Researcher: This site on a bacterial SinR family protein mixes exposed aromatic rings with acidic and basic side chains. A binder has to cover the rings while accommodating the charges around them.

The target sequence is MKIYLVTYDYKGSSEKYSGLFEKLKKFKGWWHYLKNSWLIKTPKNADQIMSYIEDELDDDINLLIVEVGKDYQGWLSEKAWKWIHRNLDDD

Our starting minibinder is GKVTVYEKEYGLTIDIDFDNKTANVTADGLEVEYLTDPAFSFDEEDGIGQISVLIRVKDKNGVWHVIFLSLSVEYDAKTDTYDIEVRVFKDDQ

Modelled complex:
């Protein structure tokens, strides 16, 4: 299992990206404690993740997928951190 | 376990059934539409989870507001209690 940061910017309403959000919530694990950023847990690589979600994207959104390693830091709530420590430390 | 949580900005009532993994969002006298299904991400071992749903809420003036409703959940098995924080991400910056 791998963990990815999925982060994006879009113009207009989030309503038109509801399909993207449904797909992100289909992954084995997901984390959404930042407005425009998710962590997802999957055995897939970045190309496979992009192939899964690309039909939900258009010219008004920019999106980046990056695999998360073990060198991380942040300023987050306790509940947000507990998920990160559980899922990024289990390798 | 079943829990009811209130969100003050939009006057929402969120009825959660953790056993069946369902969530129902209502607003007294207003309309709520689900743009995504409510989804649960829950670590049963630590009792830590998140519930997420994108909704539209129609205010008293007939104006729709799109929000991400996010609930952070911590379950304490020793007391059989849920600690739930409600977070709203709005479309406006």

Modeller: Every structure and outcome here is a computed prediction, with no binding measured in an experiment.

Researcher: The first round is L54V, in the binder's strand 6. What happens?

Modeller: The modelled interaction gets weaker. L54 rests against S18 and F21 on a target helix, whereas valine keeps no steady contact, probably because it is too short to reach. Leucine stays.

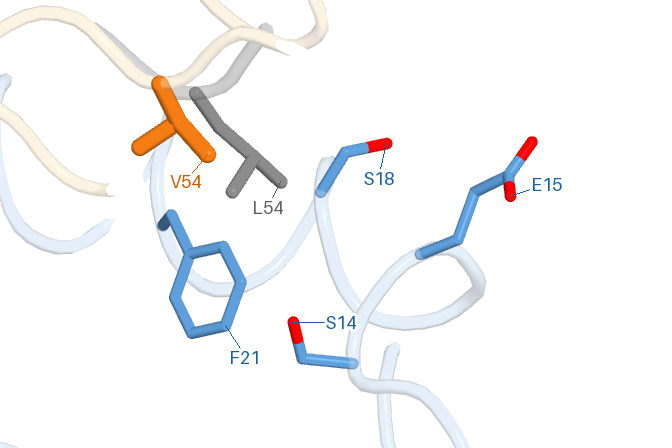
L54V beside target S14, E15, S18 and F21, with the old side chain gray, the new one orange and target residues blue. In every panel, a dashed line is a polar contact in that particular model; a bond that most other predictions lack is treated as absent in the text.

Researcher: What about S41N/Q50D/E74R, spread over three strands?

Modeller: Predicted binding is about the same. N41 adds a hydrogen bond to the backbone of target W30, and D50 trades glutamine's bond to the target H32 backbone for one to Y33. R74 gives up glutamate's contacts with target K79 and K82. Gains and losses may cancel, but their separate effects are unknown, and none is kept.

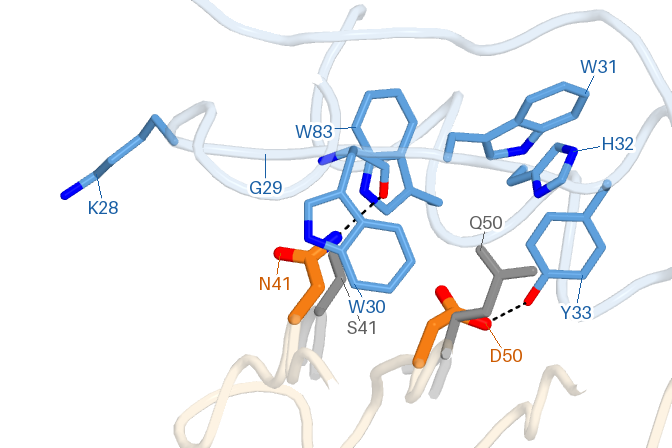
Q50D and S41N near target W30, H32 and Y33.

Researcher: And E85D, a shorter acid in strand 8?

Modeller: It makes no real difference to the modelled interaction. Glutamate only grazes target K79, and aspartate merely brushes Y33, S77 and K79, so there seems little to lose. We keep E85.

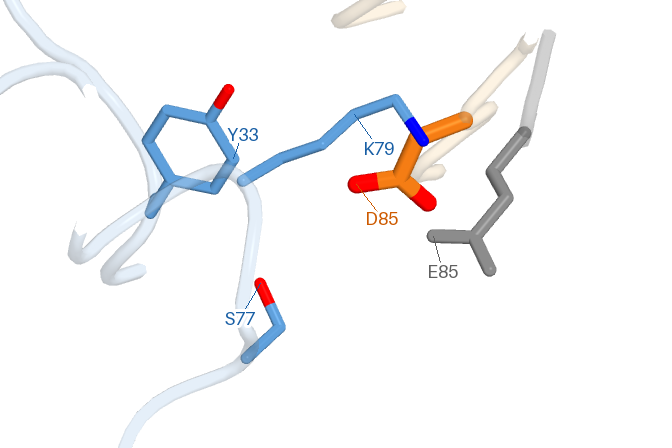
E85D with target Y33, S77 and K79.

Researcher: How does I48Q in strand 6 fare?

Modeller: The modelled interaction holds steady. Both side chains lie against target K82, suggesting that this contact does not require a purely hydrophobic partner. Isoleucine remains.

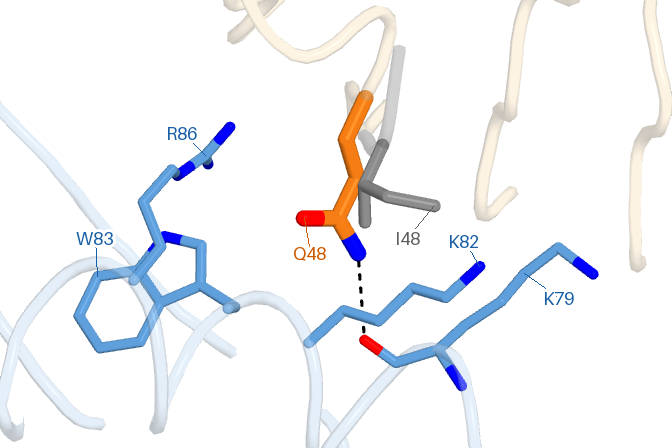
I48Q among target K79, K82, W83 and R86.

Researcher: What does D92N do, in the binder's terminal loop?

Modeller: It leaves predicted strength essentially unchanged. Aspartate has only a glancing contact with target K35, while neutral asparagine settles against target Y10. That brings no evident benefit, so D92 stays.

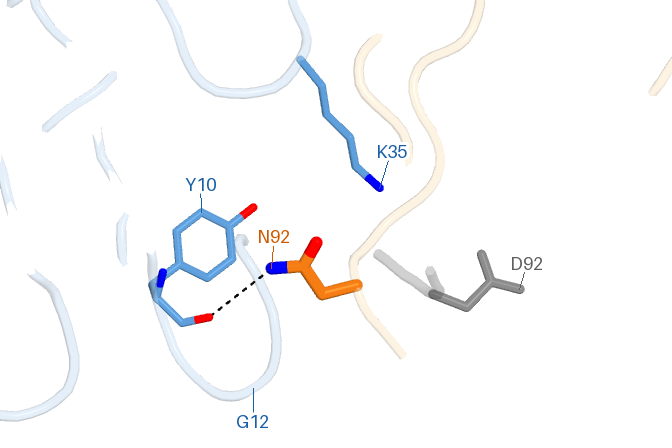
D92N near target Y10, G12 and K35.

Researcher: Back in strand 6, what about L54R?

Modeller: The modelled interaction gets far weaker. Leucine's packing on target S18 and F21 gives way to a complex with no reliable predicted arrangement. A long, charged side chain may fit poorly beside that ring, but there are no dependable contacts to confirm it. The change is dropped.

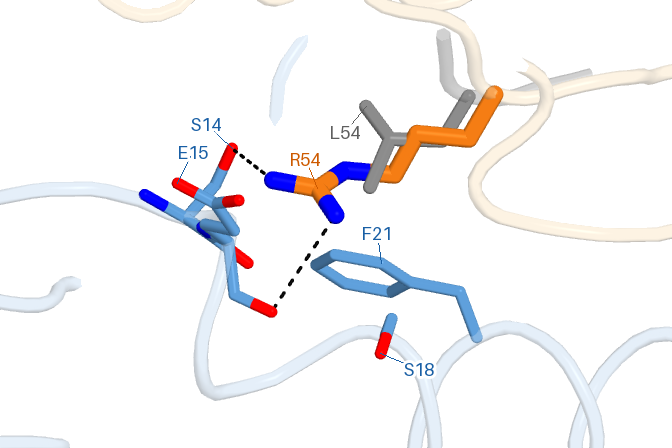
L54R with target S14, E15, S18 and F21.

Researcher: And D43S, in strand 5?

Modeller: Predicted binding hardly moves. The salt bridge to target R86 disappears, and serine finds no lasting partner. Binder E45 and D46 also pair with that arginine, which may make D43 dispensable, though we retain it.

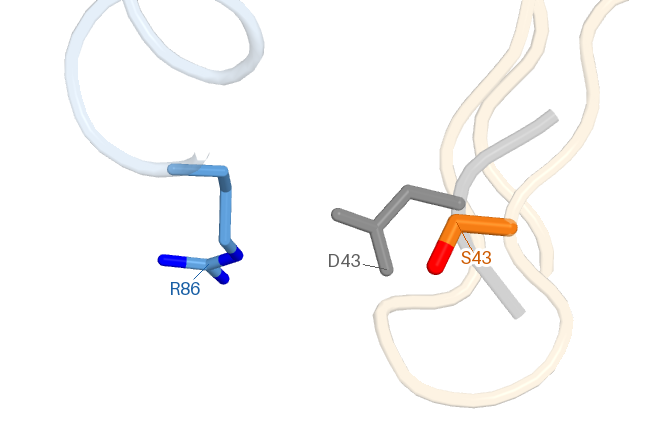
D43S beside target R86.

Researcher: Suppose I48D puts an acid in strand 6?

Modeller: The modelled interaction is again about level. Packing on target K82 is replaced by salt bridges to K82 and R86. Exposed charge pairs often gain little because water must first be displaced, which could apply here. We stay with I48.

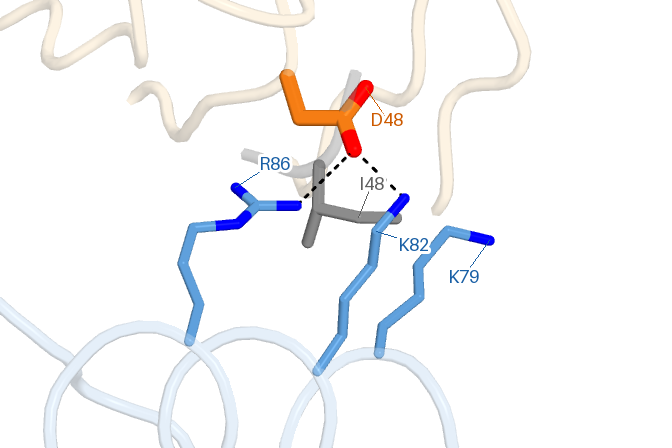
I48D with target K79, K82 and R86.

Researcher: What comes of T36S, in a binder loop?

Modeller: A weaker interaction is predicted. Threonine nestles against target S18 and E22 and hydrogen-bonds to K25. Serine contacts only E22, though it does form a hydrogen bond there. Threonine's methyl group plausibly supplies packing and orients the hydroxyl, and T36 is retained.

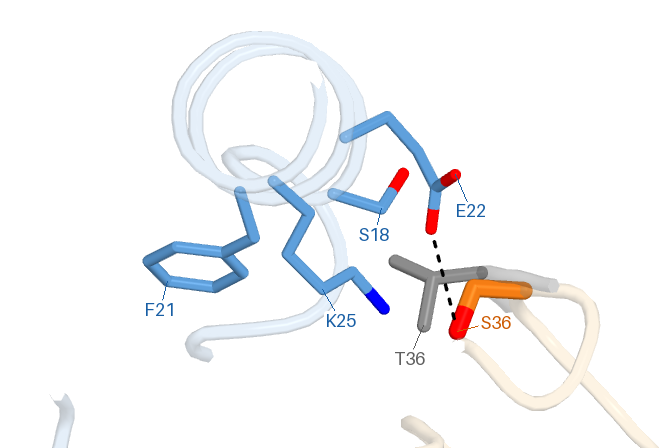
T36S against target S18, F21, E22 and K25.

Researcher: How about T36H/A39Q/D46W together?

Modeller: That set weakens the modelled interaction. H36 keeps the packing but loses the hydrogen bond to target K25. Q39 touches K25 without alanine's contact to target W30, and W46 leans on target R86 in place of a salt bridge. Binder D37 also loses its backbone bonds to target E22 and K25. No single change can be blamed, and all are discarded.

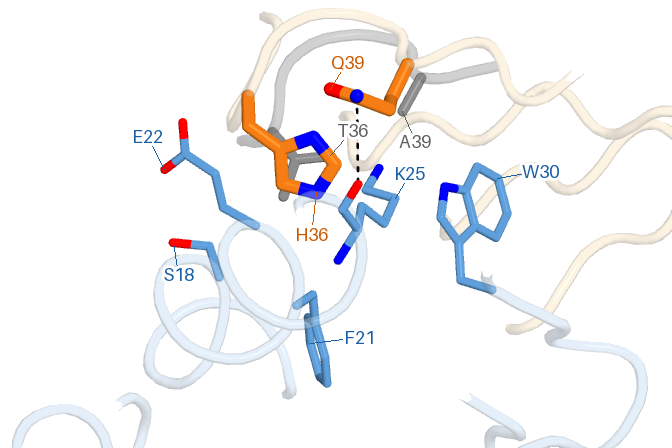
T36H and A39Q near target S18, E22, K25 and W30.

Researcher: What is the result of F68D, in strand 7?

Modeller: The modelled interaction gets stronger. Phenylalanine sits against target F21, H32 and W38, while aspartate gives up that packing and hydrogen-bonds to H32. A small polar partner may suit the histidine better than a bulky ring, although the contacts alone do not explain why the trade pays. This becomes the best design so far.

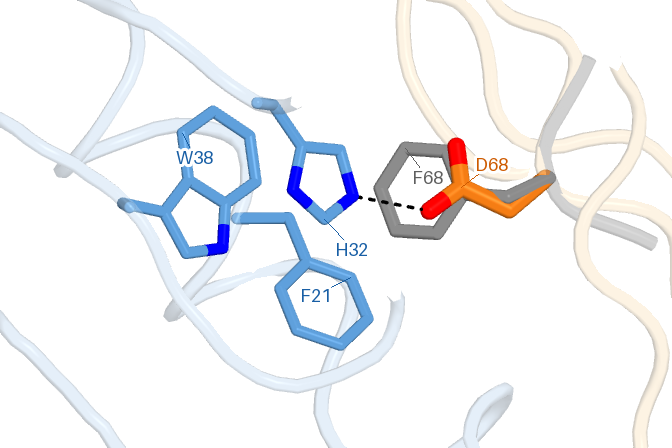
F68D with target F21, H32 and W38.

Researcher: On top of that, what does the loop change D37H do?

Modeller: It strengthens the modelled interaction further. D37 places a negative charge close to target E22. Histidine preserves the backbone bonds to target E22 and K25 and adds a hydrogen bond to E22. Replacing repulsion with a bonding partner is the likely benefit, and H37 is carried forward with D68.

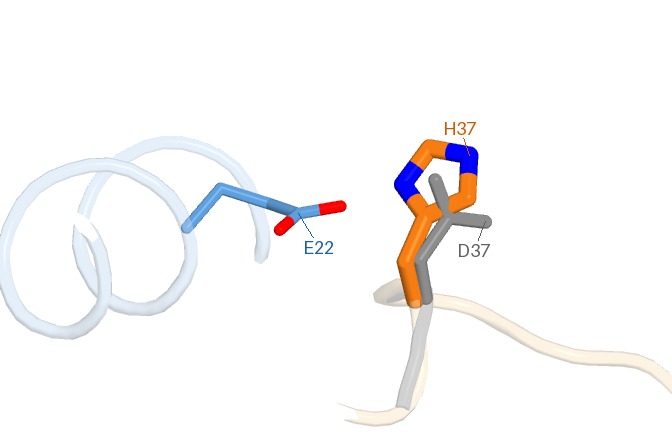
D37H beside target E22.

Researcher: And T36S/V66I/S70N, across that loop and strand 7?

Modeller: Compared with the best design so far, the modelled interaction is much weaker. S36 loses target S18 and K25, and neighbouring H37 loses hydrogen bonds to target E22 and K25. I66 packs on target E15 as valine does, and N70, like serine, scarcely reaches target H32. The earlier T36S result makes serine a suspect, but it may not account for the whole drop. None is adopted.

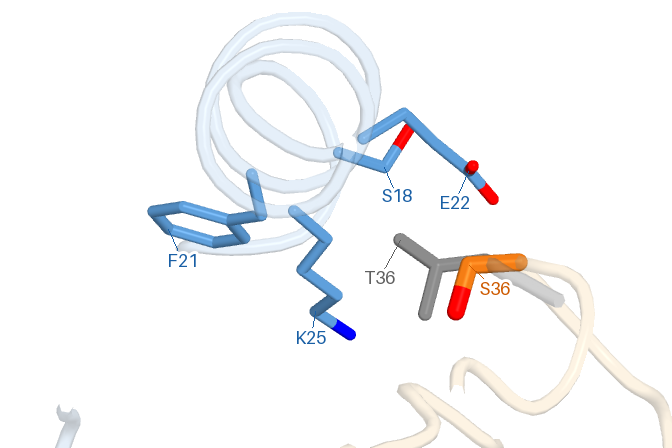
T36S with target S18, F21, E22 and K25.

Researcher: What about A39G/L54Q/D91L?

Modeller: Together they make the modelled interaction stronger. G39 largely withdraws from target K25. Q54 gives up target S18 but still covers F21 and gains a hydrogen bond to K25, perhaps offering the reach valine lacks without arginine's charge. In the terminal loop, L91 exchanges hydrogen bonds to target S13 and S14 for packing on S14 and K35, while binder D92 picks up the S14 backbone. The credit cannot be divided, and all three join the best design so far.

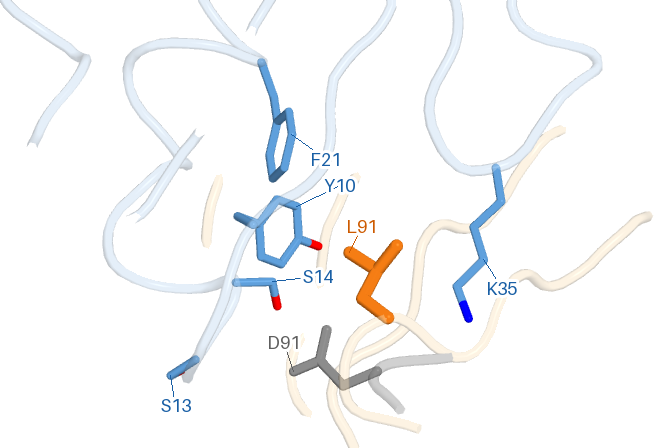
D91L near target Y10, S13, S14 and K35.

Researcher: How does Q50K in strand 6 turn out?

Modeller: Predicted binding weakens sharply. Glutamine lies across target W30, H32 and Y33 and hydrogen-bonds to the H32 backbone. Lysine keeps W30 and Y33 but loses H32, and binder S41 loses its bond to the W30 backbone. The earlier set containing Q50D also lacks the H32 bond yet holds level, so lysine's positive charge or length may be the greater problem. Q50 stays.

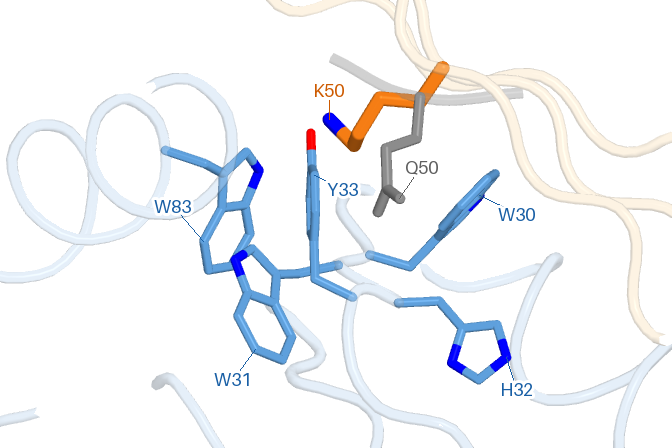
Q50K among target W30, H32 and Y33.

Researcher: And E74Q, in strand 7?

Modeller: The modelled interaction stays much as it is. Glutamate forms salt bridges with target K79 and K82, whereas glutamine packs on K79 and hydrogen-bonds to K82. Neutral contacts apparently suffice here, but with no gain, E74 remains.

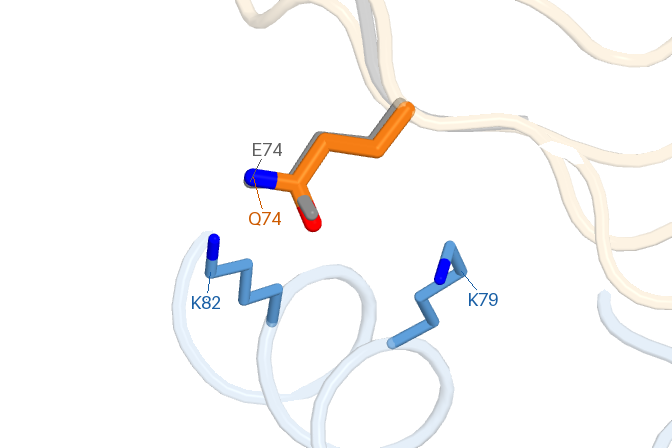
E74Q with target K79 and K82.

Researcher: Which design comes out best overall?

Modeller: The one carrying D37H/A39G/L54Q/F68D/D91L. Its modelled interaction is far stronger than the starting design's, and its interface is confidently predicted.

Its sequence is GKVTVYEKEYGLTIDIDFDNKTANVTADGLEVEYLTHPGFSFDEEDGIGQISVQIRVKDKNGVWHVIDLSLSVEYDAKTDTYDIEVRVFKLDQ

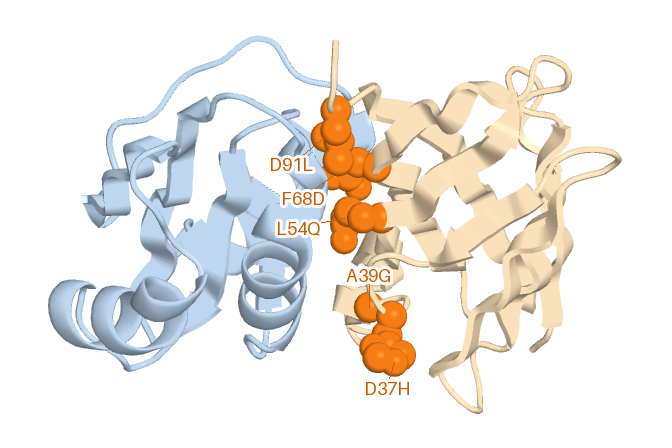
The whole final complex, with the target pale blue, the binder pale orange and side chains that differ from the start as orange spheres.

Researcher: So what does this target want from a binder?

Modeller: Against the target helix bearing S18, F21, E22 and K25, the predictions favor threonine at binder position 36 and a hydrogen-bonding histidine rather than an acid at 37. Position 54 suits an uncharged side chain long enough to reach F21, either leucine or glutamine, though glutamine appears only alongside G39 and L91.

Around target W30, H32 and Y33, they favor polar partners: glutamine at binder position 50, aspartate in place of phenylalanine at 68, with S41 bonding to the target backbone. Binder F89 and L91 provide packing around target K35.

Near target K79, K82 and R86 there is more freedom, since adding or removing individual salt bridges at binder positions 43, 48 and 74 makes little predicted difference. The choices to avoid, on these predictions, are serine at 36, valine at 54 and especially a positive charge at 50 or 54.